User: Here are a target and a 75-residue minibinder.
HU family DNA-binding protein from Candidatus Acetothermia bacterium: MNKGEFIDRLSDSANLTKKEARQLLDSVLDLVSDSLQHGEEVKLVGFGKFGVRARRASSRINPQTKKPIQVAAKVVPLFKPGKELKSLVEKNLKVTAKGGVARK
Starting design: SNPVEAMYEELIRRAPPNSRIGRRAKRLLKILRGLMKRREEERKKGGDEEKEKIAKKIIELLAFLAQLLKKLLNQ

Predicted structure:
Amino acid sequence: MNKGEFIDRLSDSANLTKKEARQLLDSVLDLVSDSLQHGEEVKLVGFGKFGVRARRASSRINPQTKKPIQVAAKVVPLFKPGKELKSLVEKNLKVTAKGGVARK
Amino acid sequence: SNPVEAMYEELIRRAPPNSRIGRRAKRLLKILRGLMKRREEERKKGGDEEKEKIAKKIIELLAFLAQLLKKLLNQ
Repeated sequence: MNKGEFIDRLSDSANLTKKEARQLLDSVLDLVSDSLQHGEEVKLVGFGKFGVRARRASSRINPQTKKPIQVAAKVVPLFKPGKELKSLVEKNLKVTAKGGVARK
Repeated sequence: SNPVEAMYEELIRRAPPNSRIGRRAKRLLKILRGLMKRREEERKKGGDEEKEKIAKKIIELLAFLAQLLKKLLNQ
């Protein structure tokens, strides 16, 4: 499901025009982004939280050249699912014999 | 008056002219007003419990977004 398809579903389920649904979604995404660029968390009770973390500098092997590369430290965004979201996924989905995901 | 509507009106009044925060607040206020109008029209038709439940959730989201905008404005 891409963004356009998601907007269509939001418009239908929320009794919003497509324009209103797009503007609402863009506002949510923009406000989360603005908060993270200031180093602030956005906690959505019942869902999870958006935040940032530090990633340390490291040395890694380039799989193509087989030579070391240096990876500088940086700040990265993250999403941490809440207990309710984790439980919903666990309750409705299973691990298959091949280690994939299927509906129960 | 609707308390979420009042939050957006205050944000628009406080925001600098032509600011990003002000434009966002105006767009969200327009959505809120449209939703409230359609919600009232649905009530006059006898109501729809599922539509009312969803409308309440979107108004709660709009209140939350107003709080984020207020926080950004105060920075």
How does the design sit?

Expert: Its second and third helices face the target. Binder Ile31, Leu61, Phe64 and Leu65 cover a hydrophobic surface formed by target Leu24, Val28, Leu31, Val42 and Leu44. Binder Arg24 forms salt bridges with target Asp30 and Asp34, as binder Arg38 and Lys71 do with target Glu20 and Glu40. All structures here are models, and the binding outcomes are computed from them, not measured.

User: What do R24I and R27T do?

Expert: Computed binding goes up, and both mutations carry forward. Binder Ile24 trades the arginine's salt bridges for contact with target Leu31, while Thr27 meets target Gln23, where Arg27 had no lasting partner. Binder Arg20 now pairs with target Asp30, so the design may gain hydrophobic packing while still satisfying that charge.

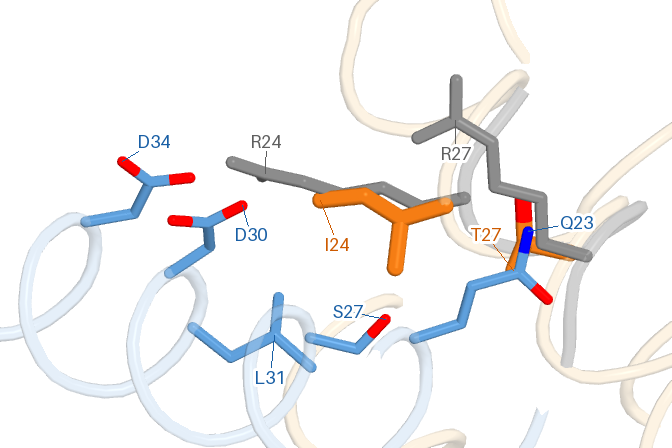
R24I and R27T near target Gln23, Asp30 and Leu31, with old side chains gray, new ones orange and target residues blue. Only one of the repeated predictions is pictured each time, with dashes for its possible hydrogen bonds; the text goes by what most predictions agree on, which may be fewer bonds.

User: And I31Y with L68V?

Expert: This mutant comes out far behind in the prediction. Binder Ile31 sat against target Glu20, Gln23 and Leu24, and Leu68 grazed target Leu31 and Val42. The mutant cannot be placed reliably, so crowding by tyrosine is only a guess.

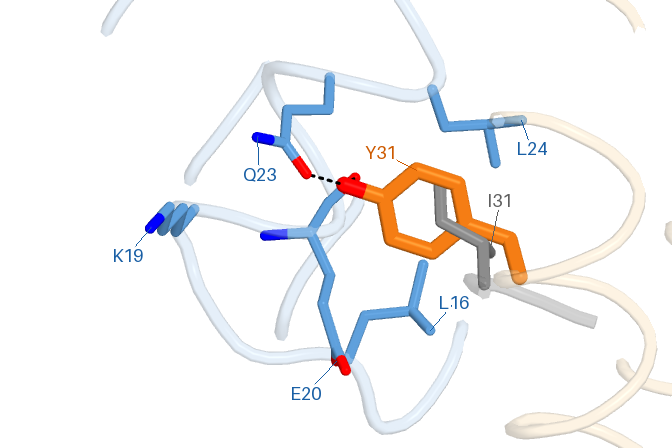
I31Y beside target Glu20, Gln23 and Leu24.

User: What about I31Q, L61M and L69Q?

Expert: They underperform in silico. Binder Gln31 hydrogen-bonds to target Gln23 and the Glu20 backbone, and Gln69 keeps the contact with target Leu31. However, binder positions 31 and 61 both leave target Leu24, a loss the hydrogen bonds may not repay.

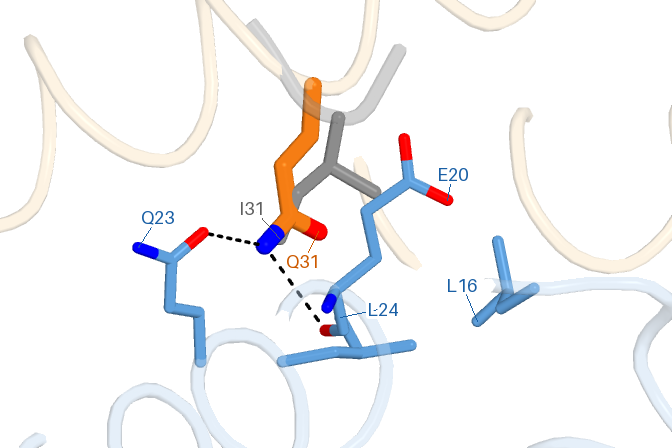
I31Q with target Glu20, Gln23 and Leu24.

User: How do I24F and I31T fare?

Expert: Computed binding drops sharply. Binder Phe24 keeps target Leu31 and adds Asp30, but the smaller, polar Thr31 only skims the site isoleucine filled. Binder Ile58 and Leu61 also lose target Leu16 and Leu24, respectively, suggesting looser hydrophobic packing.

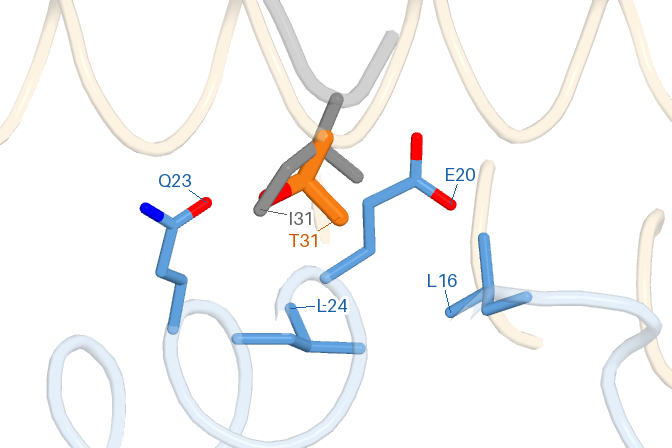
I31T among target Leu16, Glu20, Gln23 and Leu24.

User: And L35F with R38Q?

Expert: The pair falls far behind in the prediction. Binder Phe35 gains a contact with target Leu16, while Gln38 exchanges a salt bridge to target Glu20 for a hydrogen bond to the Asn15 backbone. Binder Ile31 loses Glu20 too, and Ile58 loses target Leu16, so either the missing charge or the added bulk could be responsible.

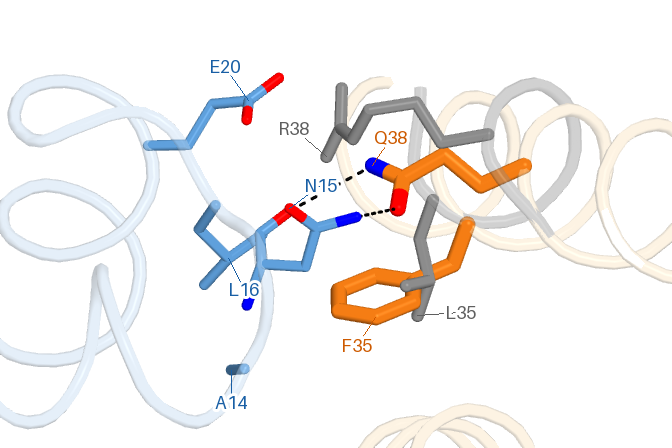
R38Q and L35F near target Asn15, Leu16 and Glu20.

User: What happens with I54A and I58V?

Expert: They outperform the best design so far in silico and are kept. Binder Ala54 holds target Ala14 but releases Ser13, and Val58 only brushes target Ala14, Leu16 and Leu24. Smaller side chains might let the helix settle more comfortably, but the contacts do not explain the gain.

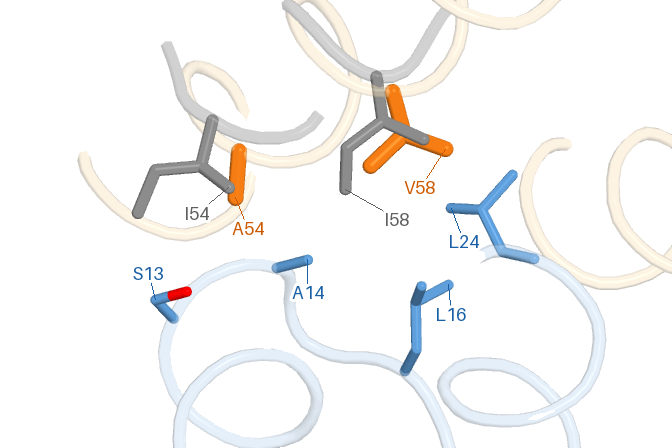
I58V and I54A beside target Ser13, Ala14 and Leu16.

User: What about N18G, K30P and E49P?

Expert: Computed binding goes down. None of these positions steadily touches the target, before or after. Both prolines fall within helices, where they may distort the backbone, and binder Gln75 loses its hold on target His38.

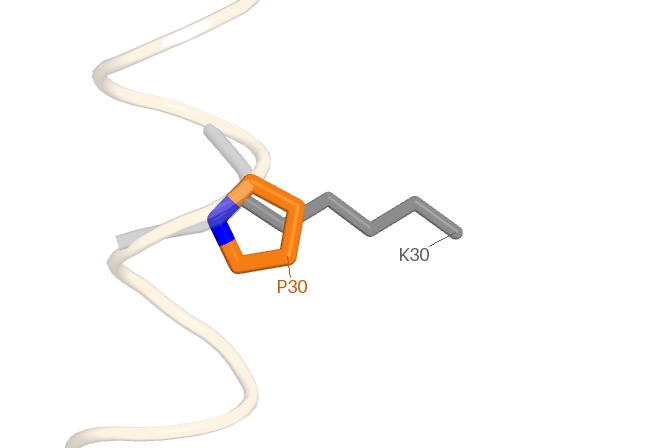
K30P, with no target residue close enough to draw.

User: And R20K with L62W?

Expert: This mutant comes out behind in the prediction. Binder Arg20 formed salt bridges with target Asp30 and Asp34, whereas lysine keeps only the latter. Binder Trp62 presses on target Leu24, which leucine hardly reached, but Ala54 loses target Ala14. The two mutations' effects cannot be separated.

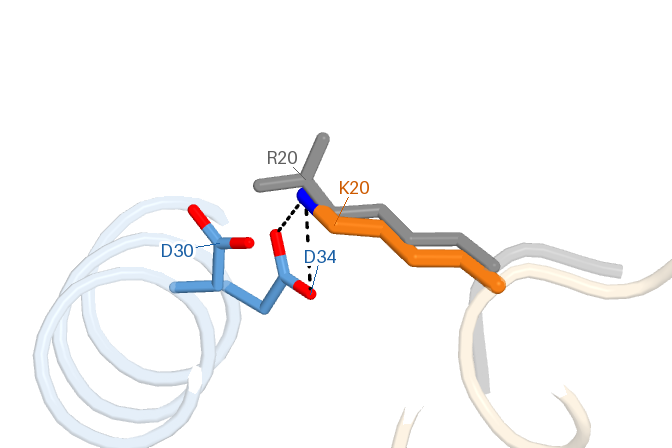
R20K facing target Asp30 and Asp34.

User: How do R20H and K51V compare?

Expert: Computed binding is about level, so neither is adopted. Binder His20 rests on target Asp30 and hydrogen-bonds to Asp34, perhaps standing in for the salt bridges. Binder position 51 grazes target Asn15 either way.

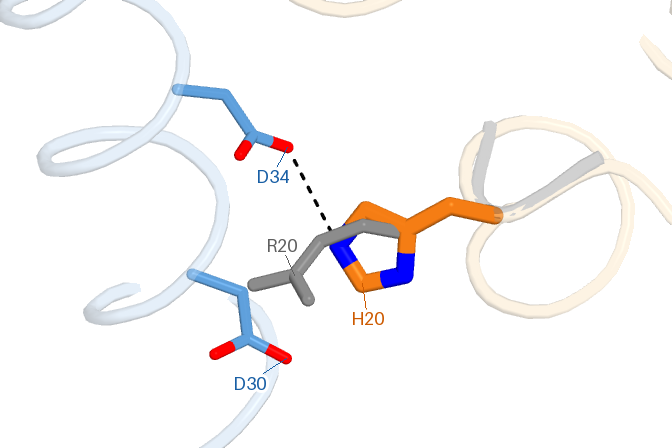
R20H facing target Asp30 and Asp34.

User: What do A54Q and L68I do?

Expert: The prediction is roughly a tie, and the best design so far stays. Binder Gln54 swaps contact with target Ala14 for a hydrogen bond to the Ser13 backbone. Binder Ile68 sits against target Leu31 more fully than leucine did, without a net gain.

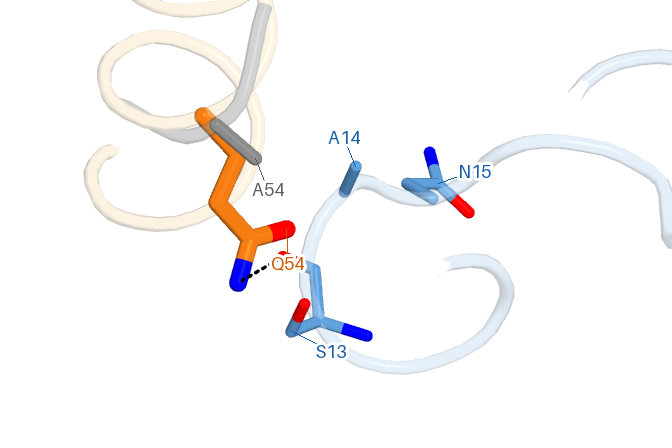
A54Q near target Ser13, Ala14 and Asn15.

User: And R20Q with F64M?

Expert: They underperform badly in silico. Neutral binder Gln20 loses the salt bridges to target Asp30 and Asp34. Binder Met64 reaches target Leu44 but not Val42, whereas the aromatic ring spanned both. Either loss could matter.

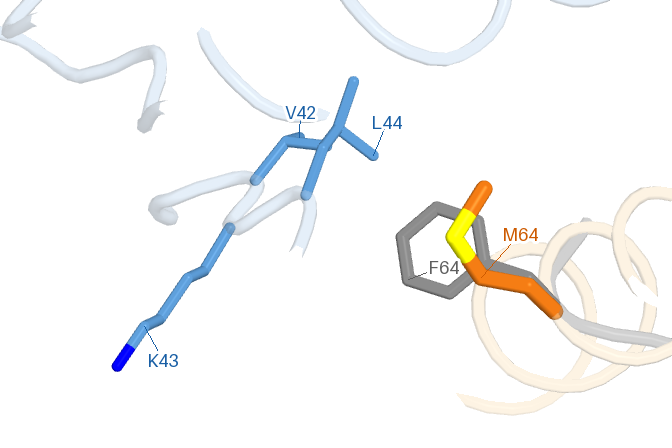
F64M beside target Val42, Lys43 and Leu44.

User: What about L28Q and I31R?

Expert: Computed binding falls steeply. Binder Leu28 lay against target Ser27, and Ile31 against target Glu20, Gln23 and Leu24. No dependable arrangement emerges for the mutant, though polar or charged groups plausibly suit that leucine poorly.

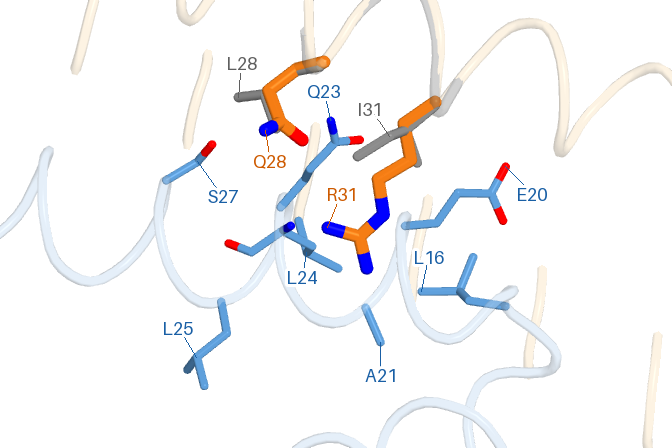
I31R and L28Q laid onto the earlier design's pose, near target Glu20, Leu24 and Ser27.

User: How do A54M and L68D fare?

Expert: They land far behind in the prediction. Binder Met54 adds contact with target Ser13, while Asp68 replaces leucine with a charge near target Leu31, and binder Leu72 loses target Asp34. Since position 54 accepted glutamine, the aspartate in hydrophobic surroundings is the likelier cause.

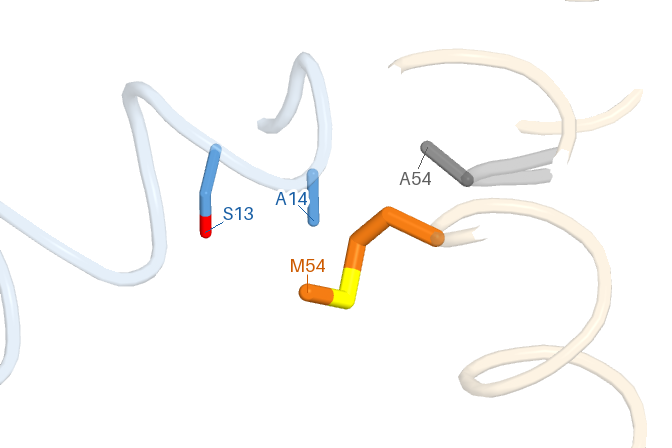
A54M beside target Ser13 and Ala14.

User: And I24Y, I31L and Q75Y?

Expert: They perform about the same in silico and are not kept. Binder Leu31 loses target Gln23 but retains Glu20 and Leu24. Binder Tyr24 covers target Asp30 and Leu31, while Arg20 loses that aspartate. Binder Tyr75 still meets target His38 and Glu40. Tolerance of a ring at position 24 suggests that I31T drove the earlier drop with I24F.

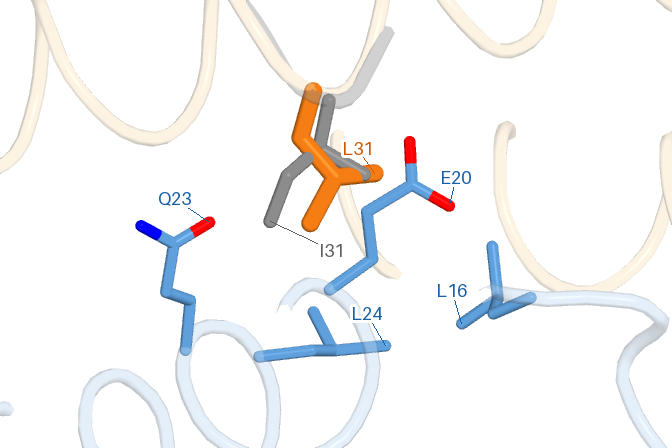
I31L with target Glu20, Gln23 and Leu24.

User: What happens with I31F and L65F?

Expert: Computed binding goes far down. Binder Ile31 nestled against target Leu24, and Leu65 against target Val28 and Leu31. The rings may be too bulky here, but there is no trustworthy model of the complex to show it.

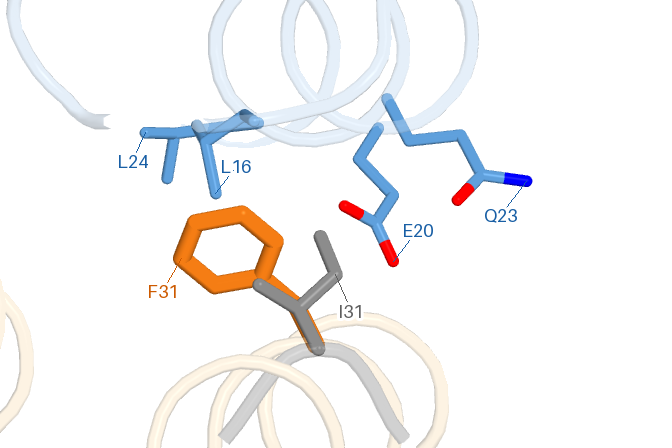
I31F among target Leu16, Glu20, Gln23 and Leu24.

User: And N2A, L68I and L69A?

Expert: This mutant comes out ahead in the prediction, and all three are kept. Binder Ile68 settles onto target Leu31 as Ala69 largely withdraws from it, and position 2 stays clear of the interface. Binder Leu28 and Leu72 gain target Leu24 and His38, respectively. L68I gave no gain alongside A54Q, so it may benefit from a smaller neighbor, though no mutant isolates this.

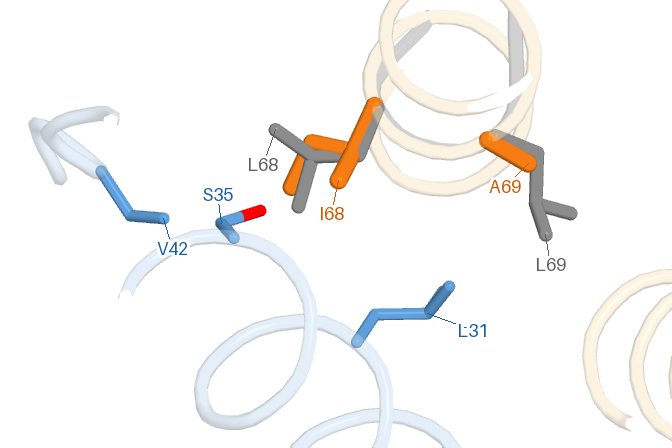
L68I and L69A near target Leu31, Ser35 and Val42.

User: Which design is best overall?

Expert: The one carrying N2A, R24I, R27T, I54A, I58V, L68I and L69A, which is far ahead of the start in the prediction and has a confidently modeled interface: SAPVEAMYEELIRRAPPNSRIGRIAKTLLKILRGLMKRREEERKKGGDEEKEKAAKKVIELLAFLAQIAKKLLNQ

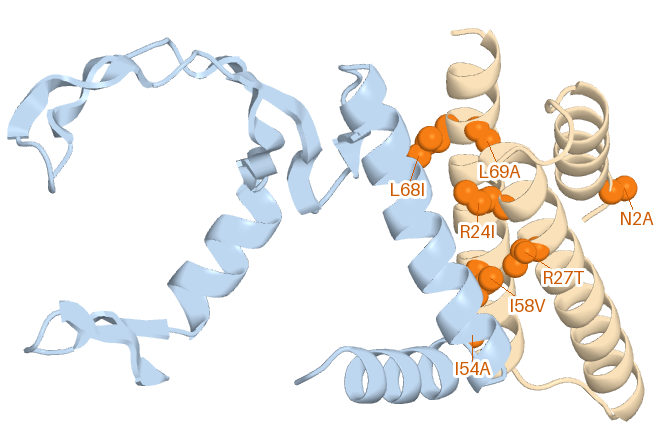
The final complex, with the target pale blue, the binder pale orange and side chains that differ from the start as orange spheres.

User: What does this target want from a binder?

Expert: The predictions favor an aliphatic center: isoleucine or leucine at binder position 31, with Leu28 and Leu61, against target Leu24, and binder Ile24, Leu65 and Ile68 around target Leu31. Binder Phe64 extends this over target Val42 and Leu44, while small residues suit binder positions 54, 58 and 69.

At the rim, they favor partners for the target's acids: binder Arg20, or histidine there, for Asp30 and Asp34, binder Arg38 for Glu20, and binder Lys71 and Gln75 for Glu40.

Because the mutations came in groups, each preference is an inference. With that caution, the predictions disfavor aromatic, polar or charged residues at binder position 31, an acid at 68, and prolines within the helices.